Mutations in an antibody Fv against a Nocardia protein

The target was a type VII secretion system-associated protein from Nocardia. All structures and binding effects described here were computed; none came from measurement.

Target sequence: MWLGGGLSEEEPRGSGTALAGAVMDRSESGTVRQGDWFVLTSPAWEPNESEQSPPPRTIVGRWKIGADGRVGPFEPNPAYLPPDEQSPTDPLDALLHLIHAGDADAGAELVPTLRQSVVEIGCDEHGRPVIDKAPDDVPCVLVVTAHAQKFGPPVQRWLRLVGDELPAVIPPGVDILLNANGRAAFRLRAEALHRDGSATRD

Starting design: VH: QVQLVQSGAEVKKPGSSVKVSCKASGYTLSKSLLHWVRQAPGQGLEWMGIIFELLGFIYYNQRFKGRVTITADESTSTAYMELSSLRSEDTAVYYCARHDKKLKVIVYWGQGTLVTVSS VL: DIVMTQTPLSLSVTPGQPASISCRSSQSLLSFDKSIQLHWYLQKPGQSPQLLIYKASNRASGVPDRFSGSGSGTDFTLKISRVEAEDVGVYYCMQGLTPPSTFGQGTKLEIK

Binder residues are labelled HC (heavy chain) or LC (light chain), and unlabelled residues belong to the target. Numbering is sequential along each chain.

The starting design straddled two helical segments of the target and the short loop between them. HC L33, HC H99 and HC K104 gathered around that loop, with the lysine forming salt bridges to D103 and D105. In CDR-H2, HC F52, HC L55 and HC F57 covered a nonpolar surface extending from the helices to strand residues F186 and L188. LC F32 lay against the helix bearing H97, while LC D33 paired with R26.

1. Introduced into the starting design, HC F57Y improved the predicted affinity. The phenylalanine had rested against I99 and F186. Tyrosine kept both contacts and also reached H100, packing against it and forming a hydrogen bond. Its hydroxyl probably added a polar interaction without sacrificing the fit of the ring. This mutant became the baseline.

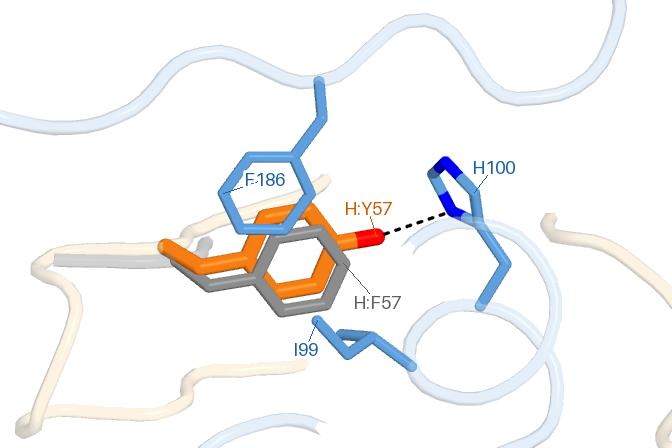
HC F57Y is shown with the old side chain in gray, the new one in orange, and target residues I99, H100 and F186 in blue. These views use one predicted model apiece and draw its polar contacts as dashes; only those that persist from model to model count as bonds in the text.

2. The binder bearing LC S35T was predicted to engage the target about as tightly as the baseline did. Neither serine nor threonine made a lasting contact from this CDR-L1 position, so the added methyl group apparently had little to act on. A hydrogen bond appeared elsewhere, between LC Q27 and Q86, but the mutation was not retained.

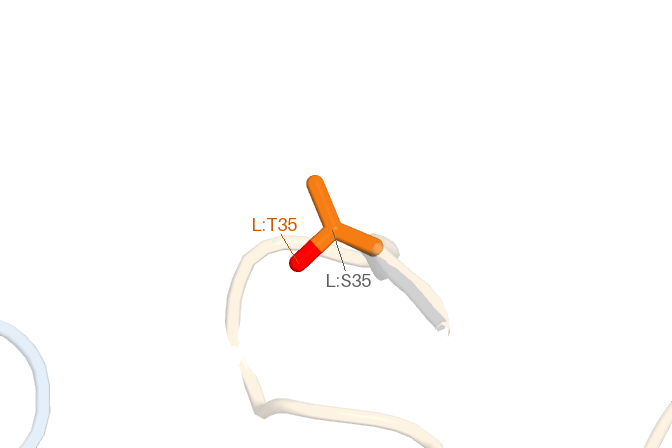
LC S35T is shown with no target residue near enough to draw.

3. With LC F32E installed, the Fv was modelled as a far inferior binder. The CDR-L1 phenylalanine had nestled among S27, P88, A94, H97 and L98. The mutant could not be placed reliably, leaving its contacts unknown, although a carboxylate would be expected to suit this largely nonpolar patch poorly. Phenylalanine stayed.

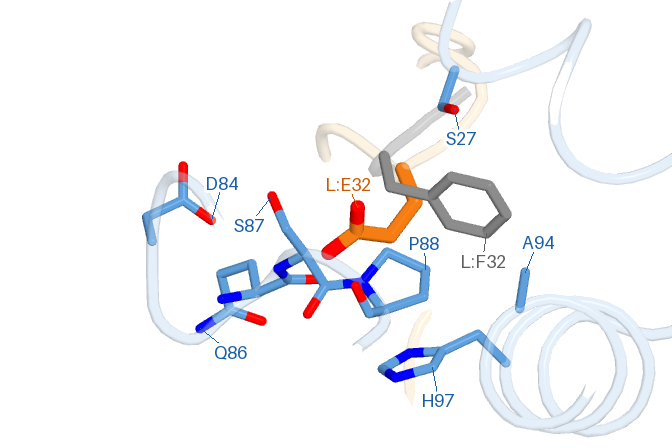
LC F32E is laid onto the earlier design's pose, beside target residues including P88, A94 and H97.

4. The computed interface after HC H99F was plausibly much less stable. The CDR-H3 histidine had sat against G102 in the connecting loop. Again no dependable pose emerged, so the explanation remained tentative: a larger, wholly nonpolar ring may have fitted badly against the loop's backbone. The mutation was dropped.

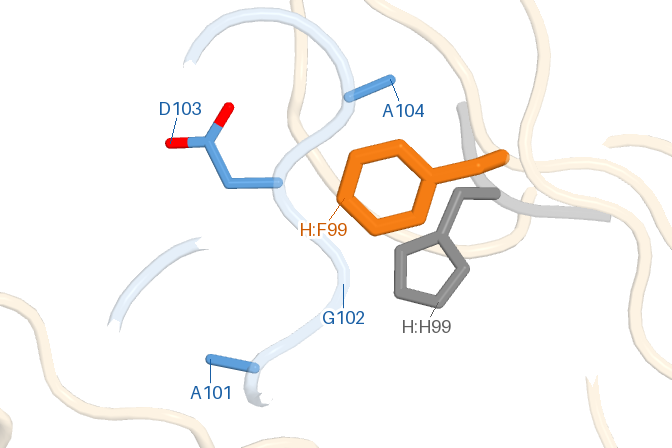
HC H99F is shown with target residues A101, G102, D103 and A104.

5. In the model, LC S31L appeared to leave the Fv far better at binding the target. Serine had made no consistent contact from CDR-L1, whereas leucine reached H97. LC Q37 also gained contact with A101, while HC Y57 lost its packing against I99. Extra nonpolar coverage of the helix may have helped, though these modest changes did not fully explain so large an effect. The mutation joined HC F57Y in the baseline.

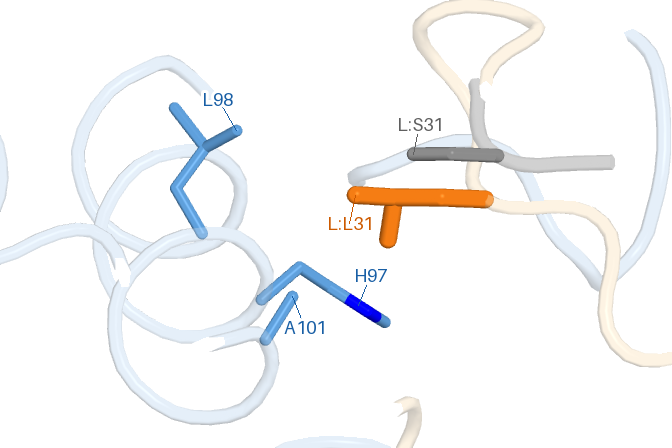
LC S31L is shown beside target residues H97, L98 and A101.

6. Carrying LC T98Y, the binder formed an interaction that roughly matched the baseline's in predicted strength. The CDR-L3 threonine had only grazed H100. Tyrosine packed against H97 and H100 and hydrogen-bonded to H97, and LC Q27 gained a hydrogen bond to R183. The cost of stripping water from these polar groups may have offset the new contacts. Threonine was kept.

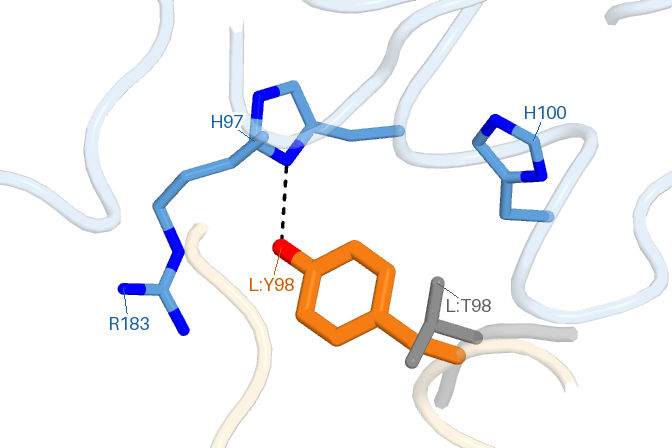
LC T98Y is shown with target residues H97, H100 and R183.

7. Introduced into CDR-H2, HC G56W compromised the predicted affinity. Glycine had scarcely met R189, while tryptophan spread across R189, E191, A192 and R195. However, neighbouring HC L55 lost both its packing against L188 and its backbone-to-backbone hydrogen bond with R189. Accommodating the indole seemed to cost more than its contacts returned, and glycine remained.

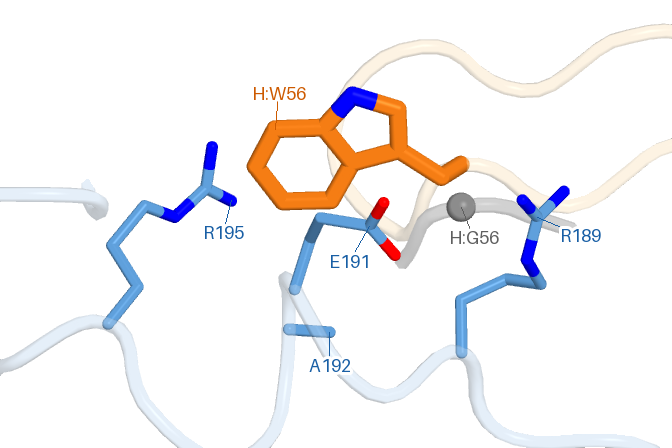
HC G56W is shown near target residues R189, E191, A192 and R195.

8. The binder bearing HC Y57H was computed to hold the target about as tightly as the baseline did. Histidine kept the F186 contact but exchanged tyrosine's interactions with H100 for a hydrogen bond to the R187 backbone. Elsewhere, HC F52 reached I99 and HC E53 formed a salt bridge with R189. Either ring apparently served by combining packing with a hydrogen bond. The baseline retained tyrosine.

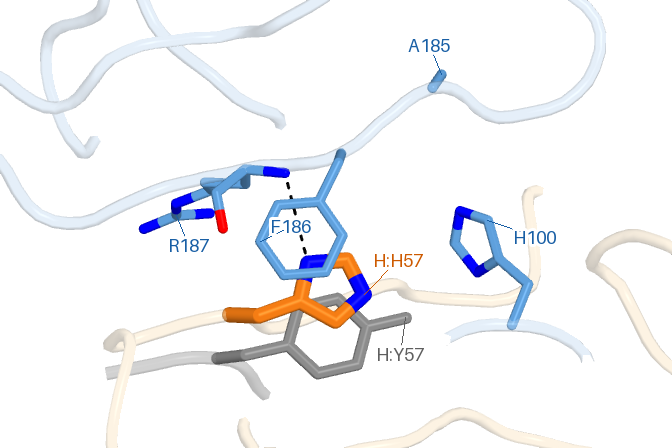
HC Y57H is shown among target residues H100, A185, F186 and R187.

9. With LC F32L installed, the Fv was predicted to be an inferior binder. Leucine touched the same residues as phenylalanine had (P88, A94, H97 and L98), and LC L31 even gained contacts with L98 and A101. The contacts alone therefore did not explain the loss; perhaps a broad, flat ring covered the patch better than a smaller, branched chain. The mutant was set aside.

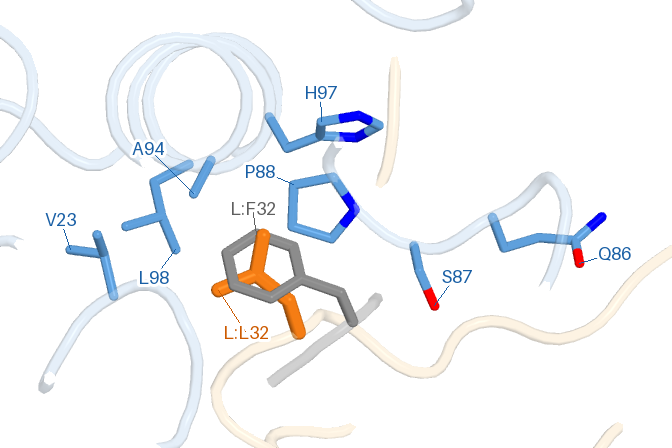
LC F32L is shown with target residues including P88, A94, H97 and L98.

10. After LC G96N, the modelled interface was plausibly as stable as before. The CDR-L3 glycine had brushed H100 and A101, and asparagine formed a hydrogen bond to the A101 backbone. That bond may only have repaid the cost of ordering and desolvating the amide. The baseline was unchanged.

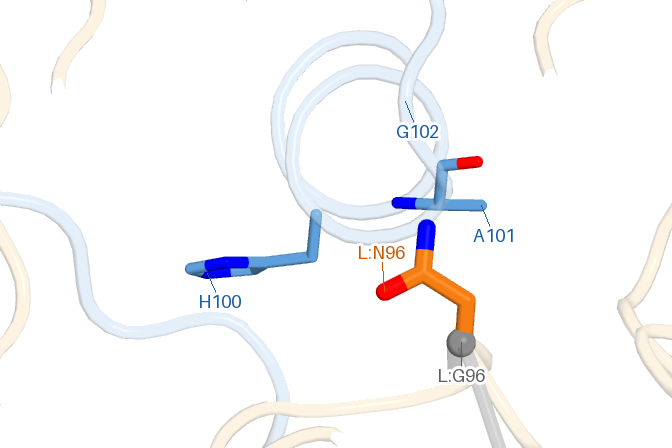
LC G96N is shown beside target residues H100, A101 and G102.

11. In the model, HC H99N appeared to make the Fv better at binding the target. Where histidine had simply leaned on G102, asparagine hydrogen-bonded to its backbone. Together with the phenylalanine mutant, this suggested that the loop favored a compact polar partner, since glycine offers little besides its peptide groups. The mutation was carried forward with HC F57Y + LC S31L.

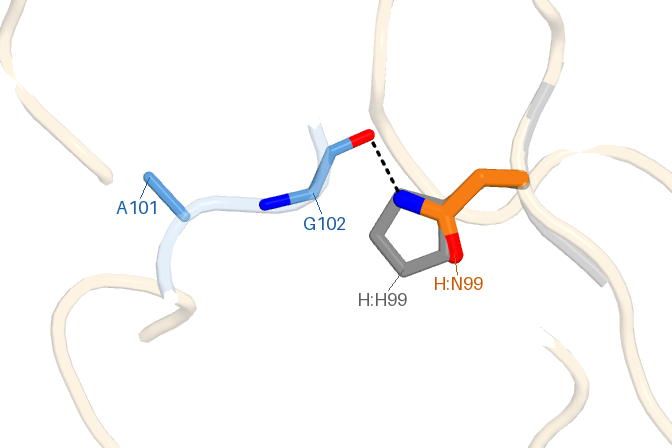
HC H99N is shown with target residues A101 and G102.

12. Carrying LC L30Y, the binder approximately matched the new baseline in computed binding strength. Neither side chain engaged the target steadily from this CDR-L1 position. Adjacent LC L31, whose packing varied between models, picked up H97 and A101 without evident benefit. The mutation was not adopted.

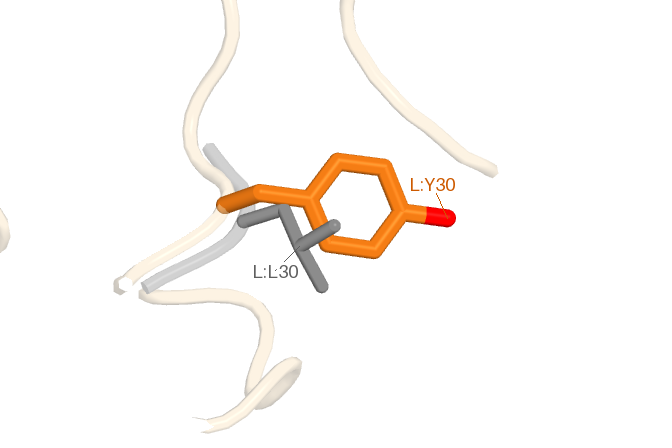
LC L30Y is shown with no target residue within drawing distance.

13. Introduced into the binder, LC F32D lowered the predicted affinity. Aspartate kept contact with P88 and H97 and hydrogen-bonded to the latter, but gave up A94 and L98. Added packing by LC L31 against H97, L98 and A101 did not compensate. As with glutamate and leucine, loss of the aromatic surface was the likely cause, and phenylalanine was kept.

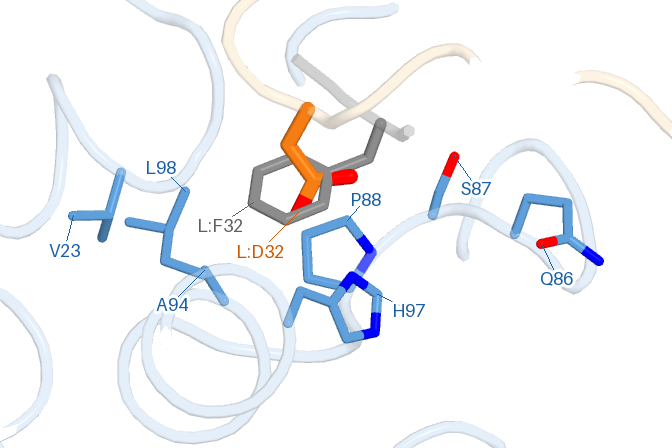
LC F32D is shown near target residues including P88, A94, H97 and L98.

14. The modelled interface after HC L55H was plausibly less stable. Leucine had packed against G107, L110, F186 and L188 while its backbone bonded to that of R189. Histidine touched only G107 and A108, and the pose shifted. HC G56 took over the backbone bond, and HC Y57 left H100 for I99 and G107. The polar ring seemed ill suited to this hydrophobic site, and leucine stayed.

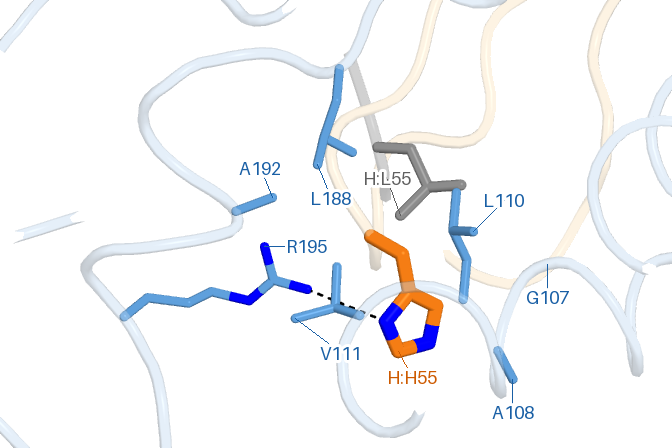
HC L55H is shown with target residues including G107, A108, L110 and L188.

The best design overall carried HC F57Y + HC H99N + LC S31L. Its interface was modelled with confidence, and its predicted binding was far better than that of the starting design.

Final design: VH: QVQLVQSGAEVKKPGSSVKVSCKASGYTLSKSLLHWVRQAPGQGLEWMGIIFELLGYIYYNQRFKGRVTITADESTSTAYMELSSLRSEDTAVYYCARNDKKLKVIVYWGQGTLVTVSS VL: DIVMTQTPLSLSVTPGQPASISCRSSQSLLLFDKSIQLHWYLQKPGQSPQLLIYKASNRASGVPDRFSGSGSGTDFTLKISRVEAEDVGVYYCMQGLTPPSTFGQGTKLEIK

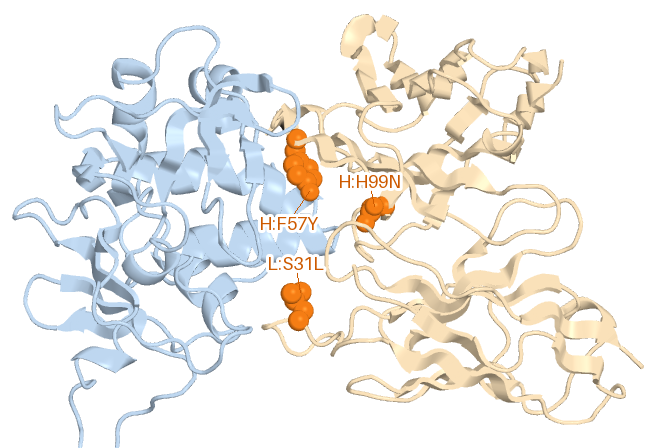
The whole final complex is shown with the target in pale blue, the binder in pale orange, and side chains that differ from the start as orange spheres.

Against this target, the predictions favored two nonpolar anchors: phenylalanine at LC 32 against P88, A94, H97 and L98, and leucine at HC 55 against G107, L110, F186 and L188. They also favored a hydrogen-bonding ring at HC 57, a small amide at HC 99 facing the G102 backbone, and leucine over serine at LC 31, although that leucine's contacts were intermittent. Salt bridges, untested by mutation, joined HC E53 to R189, HC K101 to D105, HC K104 to D103 and LC D33 to R26.

The predictions disfavored acidic residues or leucine at LC 32, histidine at HC 55, tryptophan at HC 56 and phenylalanine at HC 99. Added contacts at LC 96 and LC 98 brought no clear gain, nor did changes at the noncontacting positions LC 30 and LC 35.